Designing a nanobody against flagellar protein FliS

The binder covers a patch of FliS formed by two helical stretches, one near each end of the chain, and the loop that finishes it. This surface mixes hydrophobic side chains with polar and charged ones. The binder is a nanobody, a single antibody domain with three variable loops, CDR1, CDR2 and CDR3.

Target sequence: MTENYIRDYMRLAYQEAVNVQRLFVDAMKSTGVKERLWAHLDAFQRNVNTMNEFMYHTSEVENAAQYVKFLEQAKLFRQLVDEKLKNHSYTKSDRDKIYDAVMALDSAMPLAL

Starting nanobody: QVQLQESGGGLVQAGGSLRLSCAASGSGLFIDEMGWYRQAPGKEREFVAAIKRSGSTEYADSVKGRFTISRDNAKNTVYLQMNSLKPEDTAVYYCAVEDVFRGGKIYWGQGTQVTVSS

The predicted pose of the binder on its target:
């Protein structure tokens, strides 16, 4: 197992968080949007779980502190989205909070450029 | 595909300032990271500065304190404010962007010439 797999699954999870955020904006517009949102949230969680598994099985991880911060923010992101969906809450304030949670994930990622 | 439009280069005296801009356009963009590289004649392309969508920045040691990177997320535009310019800053400056929805592929601009005279 290499650190590259940890970074790859972190990136995939981040992409799914962006997808969730964008669909959350559209959640009130069609009956199929919520189903697609749940699918992306499931994909988000699978990538987070896989990232964490590679973290556990990788002996030398240079960016370990950053990946741990990402995993912590991923837990908070999931909890926030679950809460808003459970309450059928789709206000501008709710969308802004989900966007801020996506930015918290971004802040925890190592720079790619 | 992602289209990049760079501007703001030119000729300036040492100690002067320039501001570079780069606007990204394309369908369904979510630009996560934007940055600047530069290449002087006969040298390899080198990192100058980058900014994440969250606002986090990184700078090459040679430009820290003199250059400031910023972005306007609504316009998908990155800026490089270059102050206290030196002749060794002379290079073609390239915009680089990464779009999340295009597999995280890095797109490069055509470059803009910056020339700093002594």
């Amino acid at each position: 197992m290499t650190e590259n797999y940890i970074r790859d699954y972190m990136r995939l999870a981040y992409q799914e968080a962006v997808n969730v955020q964008r669909l959350f904006v559209d959640a009130m517009k069609s009956t199929g949007v919520k189903e697609r949102l749940w699918a992306h949230l499931d994909a988000f969680q699978r990538n987070v779980n896989t990232m964490n598994e590679f973290m556990y099985h990788t002996s030398e991880v240079e960016n370990a502190a950053q990946y741990v911060k990402f995993l912590e923010q991923a837990k908070l992101f999931r909890q926030l989205v679950d809460e808003k969906l459970k309450n059928h809450s789709y206000t501008k304030s709710d969308r802004d909070k989900i966007y801020d949670a996506v930015m918290a994930l971004d802040s925890a990622m190592p720079l790619a450029l | 595909q992602v289209q990049l439009q760079e501007s703001g280069g030119g000729l300036v005296q040492a100690g002067g300032s320039l501001r570079l801009s780069c606007a990204a356009s394309g369908s369904g963009l979510f630009i996560d990271e934007m940055g600047w590289y530069r290449q002087a004649p006969g040298k390899e392309r080198e990192f100058v500065a980058a900014i994440k969508r969250s606002g986090s920045t990184e700078y090459a040691d040679s430009v820290k304190g003199r250059f400031t990177i910023s972005r306007d997320n609504a316009k998908n535009t990155v800026y490089l404010q270059m102050n206290s310019l030196k002749p060794e800053d002379t290079a073609v400056y390239y915009c680089a962007v990464e779009d999340v929805f295009r597999g995280g592929k890095i797109y490069w601009g055509q470059g803009t010439q910056v020339t700093v005279s002594s």

Residues are numbered sequentially along each chain, not by an antibody scheme. All structures and outcomes here are predicted by a model, and real binding may differ. Each design mutates the running best, initially the starting nanobody, and is compared with it.

Q: In CDR2, Lys52 hydrogen-bonds to the backbone of the target's Asp106 and Met109 and lies against its Asp106 and Leu111. Does Lys52 to His leave binding intact?

A: No, it is predicted to impair binding severely, and the model cannot place the nanobody reliably. Histidine is shorter and mostly uncharged, so it probably cannot reach and satisfy the same backbone oxygens.

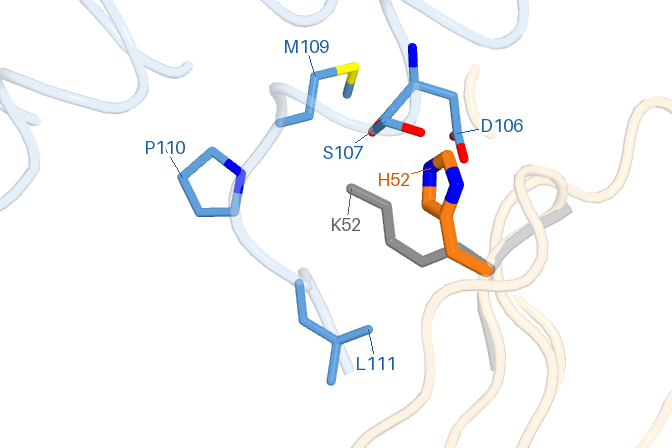
Lys52 to His, laid onto the earlier pose, with the old side chain gray, the new one orange and the target's Asp106, Met109 and Leu111 blue. Only one of the repeated predictions is pictured each time, with dashes for its possible hydrogen bonds; the description keeps to bonds found in a majority of the models.

Q: Phe30 in CDR1 rests against the target's Val18 and Arg22. Could you say whether Phe30 to Gly is a favourable change?

A: No, the prediction is strongly unfavourable, with no dependable binding geometry. Glycine removes the ring, likely uncovering Val18 and loosening the loop.

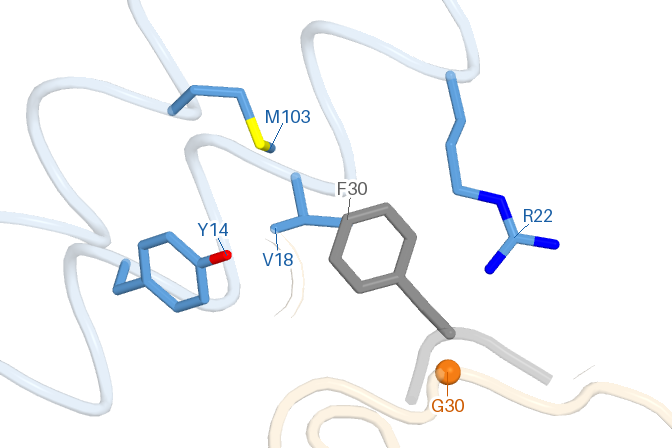
Phe30 to Gly, near the target's Val18 and Arg22.

Q: Leu29 in CDR1 hydrogen-bonds through its backbone to the target's Arg22. Is Leu29 to Phe a gain or a loss?

A: Seemingly a loss in predicted binding, and the pose becomes uncertain. A backbone bond needs no particular side chain, so the contacts do not explain this.

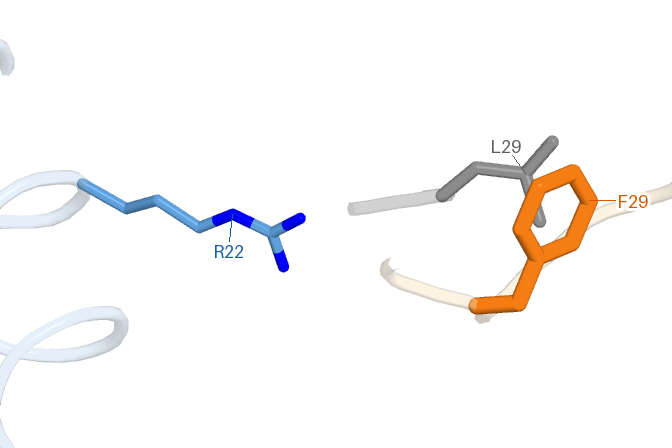
Leu29 to Phe, beside the target's Arg22.

Q: Gly28 in CDR1 grazes the target's Arg22, while Val100 in CDR3 touches its Tyr14 and Gln15, with a backbone hydrogen bond to the latter. Do Gly28 to Asp and Val100 to Tyr leave binding intact?

A: No, expected binding falls sharply, and no trustworthy pose emerges. Tyrosine may be too large for valine's place, or the loop may need glycine's flexibility; the effects cannot be separated.

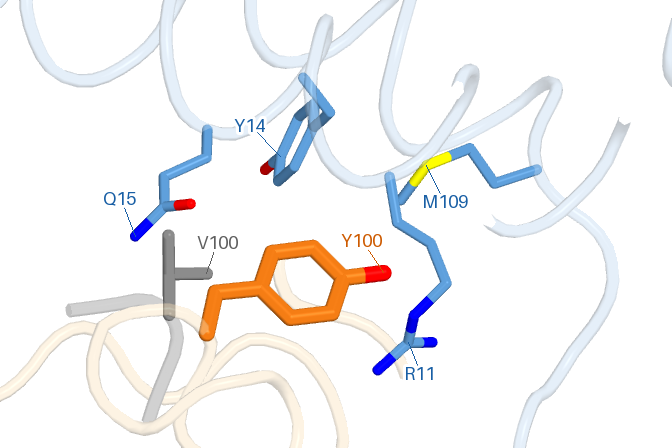
Val100 to Tyr, near the target's Tyr14 and Gln15.

Q: Gly35 in CDR1 brushes the target's Leu113. Ser54 in CDR2 sits against its Met103 and hydrogen-bonds to its Asp106 and Ser107. Are Gly35 to His and Ser54 to Val favourable?

A: No, they are computed to be very unfavourable, leaving the placement unresolved. Valine lacks serine's hydrogen-bonding hydroxyl, and histidine may crowd Leu113. Either could be responsible.

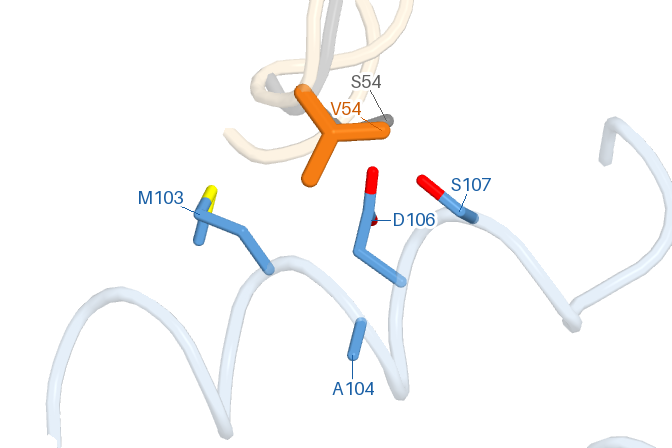
Ser54 to Val, laid onto the earlier pose by the target's Met103, Asp106 and Ser107.

Q: In CDR3, Phe101 covers the target's Val18, Asn19 and Arg22, and Gly103 makes no lasting contact. Would you call Phe101 to Leu with Gly103 to Gln a gain or a loss?

A: Seemingly a large loss, as the model has it, again without a reliable pose. Leucine offers less flat surface than a ring, though replacing glycine could also distort the loop.

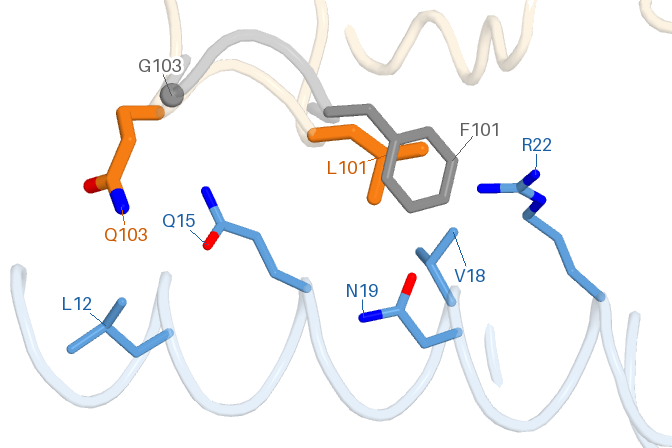
Phe101 to Leu and Gly103 to Gln, with the target's Val18, Asn19 and Arg22.

Q: The binder's Phe30 and Phe101 both touch the target's Val18 and Arg22, and Phe101 also meets its Asn19. Do Phe30 to Tyr and Phe101 to Trp leave binding intact?

A: Yes, and they improve it in the prediction, making this the running best. Tyr30 keeps Val18, while Trp101 spans Gln15, Val18 and Asn19. The binder's Ser56 gains a hydrogen bond to the target's Ser107, and its Val100 loses some contact with Gln15. Larger rings with polar groups may suit this partly polar helix face, but neither can be credited alone.

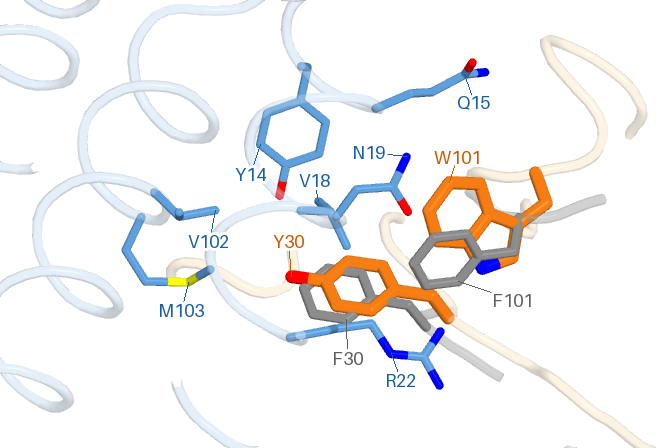
Phe30 to Tyr and Phe101 to Trp, by the target's Tyr14, Gln15, Val18 and Asn19.

Q: Asp32 in CDR1 lies near a like charge, the target's Asp106, and Glu58 in CDR2 leans on the target's Leu111. Are Asp32 to Gly and Glu58 to Gly favourable?

A: Yes, the model finds them favourable, and both are carried forward. Gly32 has no stable contact and Gly58 only skims Leu111. However, the binder's framework residue Tyr37 now meets the target's Leu113, and its Lys52 touches Ser107 and bonds to that residue's backbone. Removing one or both acidic side chains may let the nanobody settle more comfortably.

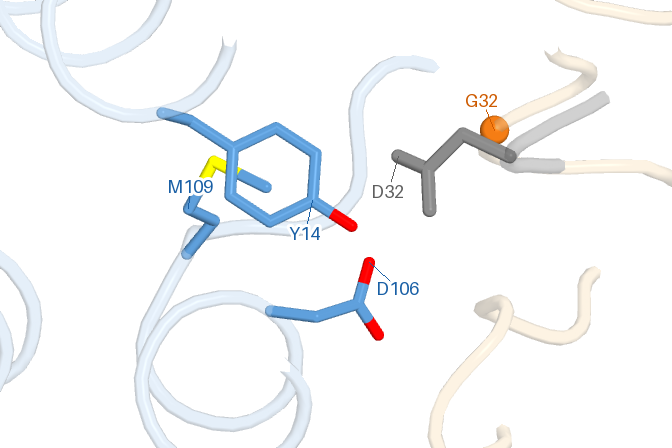
Asp32 to Gly, near the target's Tyr14, Asp106 and Met109.

Q: The binder's new Gly32 has no consistent partner on the target. Is Gly32 to Glu a gain or a loss?

A: Seemingly a gain in computed binding, so Glu32 joins the running best. It lies against the target's Tyr14, Asp106 and Met109, while the binder's Lys52 trades Ser107 for Met109. The like charge near Asp106 returns, but glutamate is longer than the original aspartate, and its added contact plausibly outweighs the repulsion.

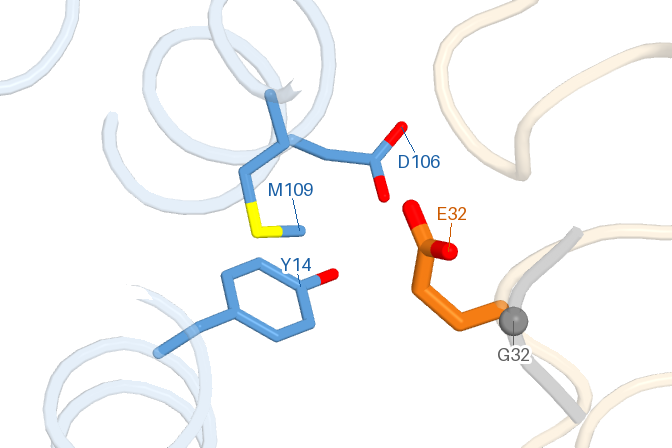
Gly32 to Glu, with the target's Tyr14, Asp106 and Met109.

Q: Arg53 in CDR2 rests on the target's Met103 and hydrogen-bonds through its backbone to the target's Asp106. Does Arg53 to Leu leave binding intact?

A: Yes, predicted binding is essentially untouched, and the running best keeps arginine. Leucine loses the hydrogen bond but still meets Met103, suggesting that nonpolar contact matters more here than charge.

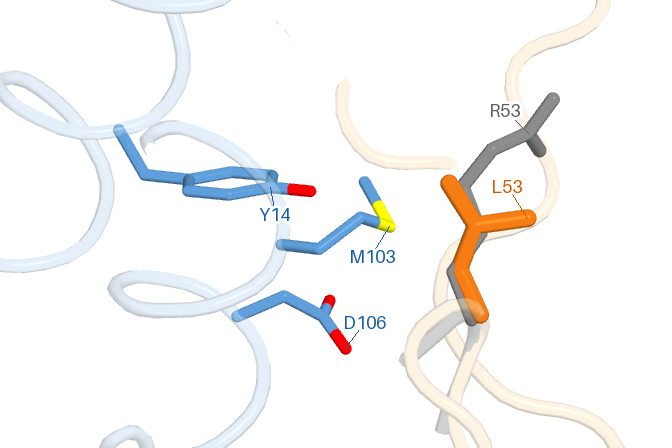
Arg53 to Leu, beside the target's Met103 and Asp106.

Q: The binder's Gly58 just skims the target's Leu111. Could you say whether Gly58 to Arg is favourable?

A: No, it is modelled as unfavourable. Arginine contacts Leu111 and bonds to the backbone of the target's Leu113, but the binder's Phe47 loses its contact with Leu113. A long side chain here may disturb how the target's tail sits against the framework.

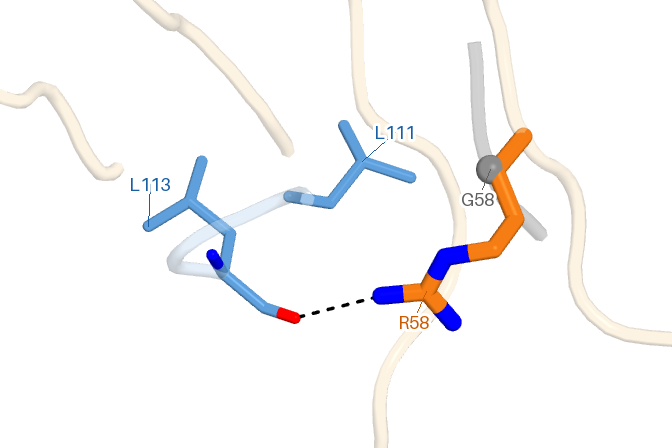
Gly58 to Arg, near the target's Leu111 and Leu113.

Q: Thr57 in CDR2 grazes the target's Leu111, and Ala96 in CDR3 touches its Leu113. Are Thr57 to Tyr and Ala96 to Val a gain or a loss?

A: Seemingly neither; the prediction is a wash, and they are not kept. Both new residues make the same contacts as the old, so the extra bulk appears tolerated but unused.

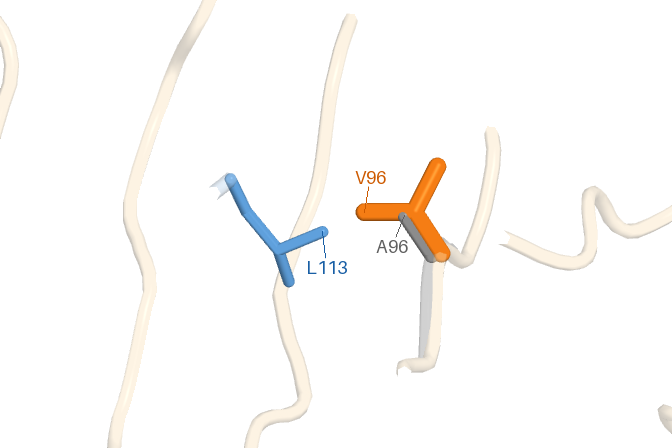
Ala96 to Val, beside the target's Leu113.

Q: The binder's Glu32 touches the target's Tyr14, Asp106 and Met109. Its Glu33 runs along the target's Leu111, Ala112 and Leu113, hydrogen-bonding to the backbone of the last two. Do Glu32 to Asp and Glu33 to Val leave binding intact?

A: No, the model expects severe impairment. Asp32 keeps only the like charge near Asp106, and Val33 hardly reaches the tail. The binder's Ala50 picks up Leu111, but Lys52 loses Met109 and Ala96 loses Leu113. Both replacements are probably too short, and valine's side chain cannot hydrogen-bond, though their shares are unknown.

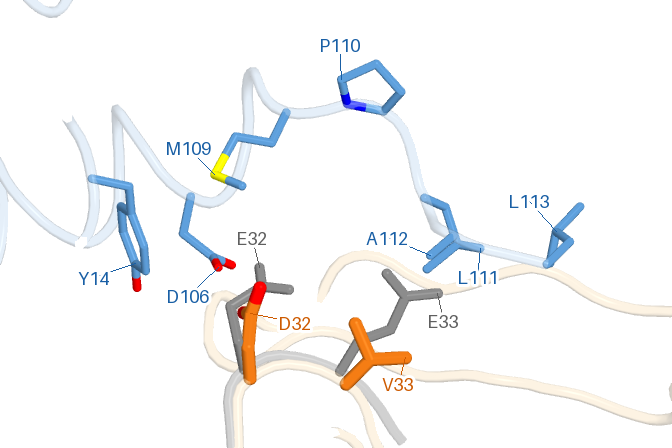
Glu32 to Asp and Glu33 to Val, with the target's Tyr14, Asp106 and Met109 through Leu113.

Q: The binder's Val100 sits against the target's Tyr14 and bonds through its backbone to the target's Gln15. Is Val100 to Ala favourable?

A: No, it is predicted to be unfavourable. The backbone bond survives but the Tyr14 contact disappears, which suggests that valine's branched hydrophobic side chain contributes.

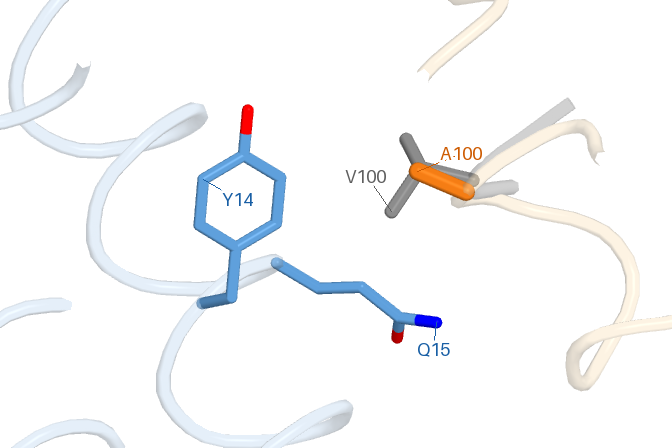
Val100 to Ala, by the target's Tyr14 and Gln15.

Q: The binder's Tyr30 now hydrogen-bonds to the target's Tyr14 and covers Tyr14 and Val18, while its Glu32 meets the target's Tyr14, Asp106 and Met109. Would you call Tyr30 to Val with Glu32 to Lys a gain or a loss?

A: Seemingly a loss in expected binding. Lys32 keeps Tyr14 and Met109 and forms a salt bridge with Asp106, and the binder's Arg53 gains a hydrogen bond to Tyr14. Val30, however, only brushes the target's Arg22. Losing the ring may cost more than the salt bridge returns, but lysine is never tested alone.

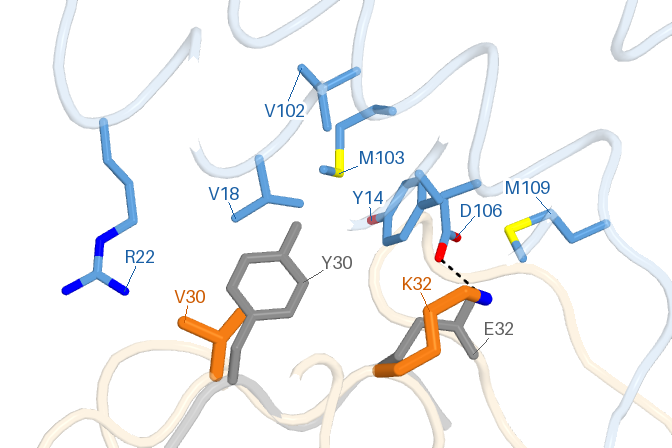
Tyr30 to Val and Glu32 to Lys, near the target's Tyr14, Val18, Arg22 and Asp106.

Q: Gly104 in CDR3 has slight contact with the target's Arg11. Does Gly104 to Arg leave binding intact?

A: Yes, computed binding is essentially unchanged, and glycine stays. The arginine lies against Arg11 and forms a salt bridge with the target's Asp8, but also approaches its positive Arg7. Attraction and repulsion may cancel.

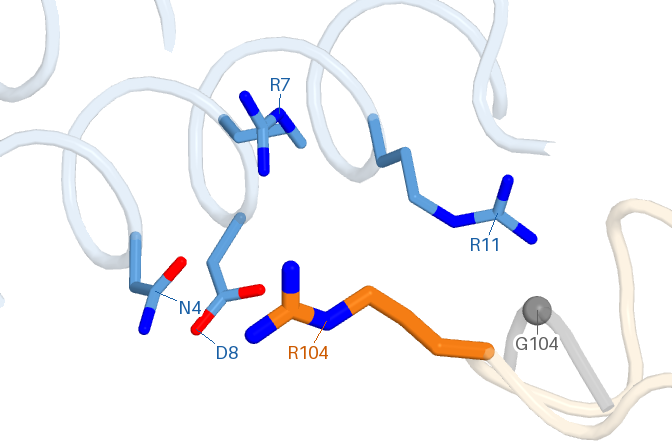
Gly104 to Arg, with the target's Arg7, Asp8 and Arg11.

Q: The binder's Glu33 holds the target's Leu111 through Leu113, and its Lys52 touches the target's Asp106, Met109 and Leu111. Are Glu33 to Phe and Lys52 to His favourable?

A: No, they are strongly unfavourable in the model, which finds no convincing pose. His52 was already damaging alone in an earlier background, so the effect of Phe33 is unclear, although it cannot make glutamate's hydrogen bonds.

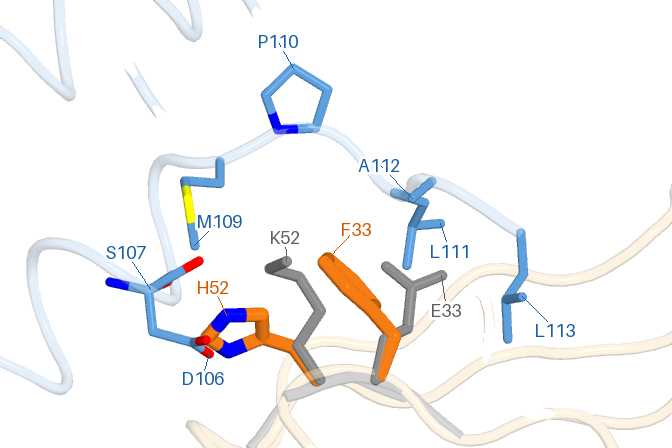
Glu33 to Phe and Lys52 to His, laid onto the earlier pose by the target's Asp106 through Leu113.

Q: The binder's Tyr30 engages the target's Tyr14 and Val18, and its Thr57 grazes the target's Leu111. Are Tyr30 to Ser and Thr57 to Ser a gain or a loss?

A: Seemingly a large loss in predicted binding. Ser57 grazes Leu111 as before, but Ser30 only skims the target's Arg22, and the binder's Lys52 loses the target's Met109. The missing ring is the likelier cause, since every design with a small residue at position 30 does worse.

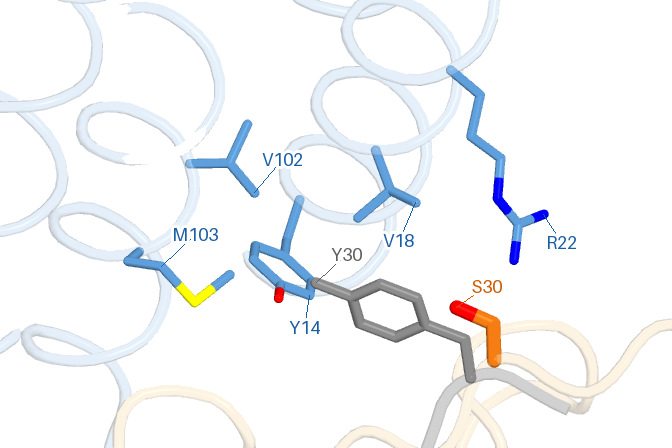
Tyr30 to Ser, near the target's Tyr14, Val18 and Arg22.

The best design overall differs from the start by Phe30 to Tyr, Asp32 to Glu, Glu58 to Gly and Phe101 to Trp. It is predicted to bind far better, with a confidently modelled interface.

Final nanobody: QVQLQESGGGLVQAGGSLRLSCAASGSGLYIEEMGWYRQAPGKEREFVAAIKRSGSTGYADSVKGRFTISRDNAKNTVYLQMNSLKPEDTAVYYCAVEDVWRGGKIYWGQGTQVTVSS

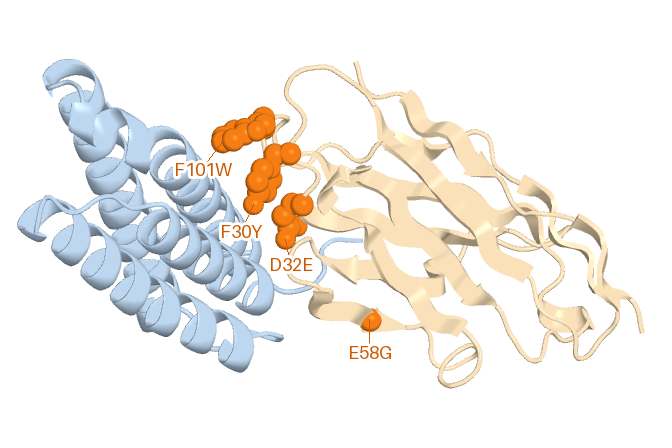
The final complex, with the target pale blue, the binder pale orange and the side chains that differ from the start as orange spheres.

Against the target's helix face from Tyr14 to Arg22, the predictions favor aromatic rings at binder positions 30 and 101, with Tyr and Trp the best pair tried, and a medium hydrophobic residue such as Val at 100. The binder's Glu98 adds a salt bridge to the target's Arg11, though it is never varied.

Around the target's Met103 to Met109, they favor long side chains at binder positions 32 (Glu) and 52 (Lys), either Arg or Leu at 53, and a small hydrogen-bonding Ser at 54. The target's tail is held by the binder's Glu33, with Leu113 cradled by its Tyr37, Phe47, Ala50, Ala96 and Ile106; nearby, Gly is preferred at 58. The evidence for positions 33, 54 and 101 comes only from paired mutations.

The predictions argue against small residues at 30, Ala at 100, Phe at 29, His at 52 and Arg at 58. Neither design that adds a salt bridge improves predicted binding, so preserving close fit appears more useful here than pairing charges.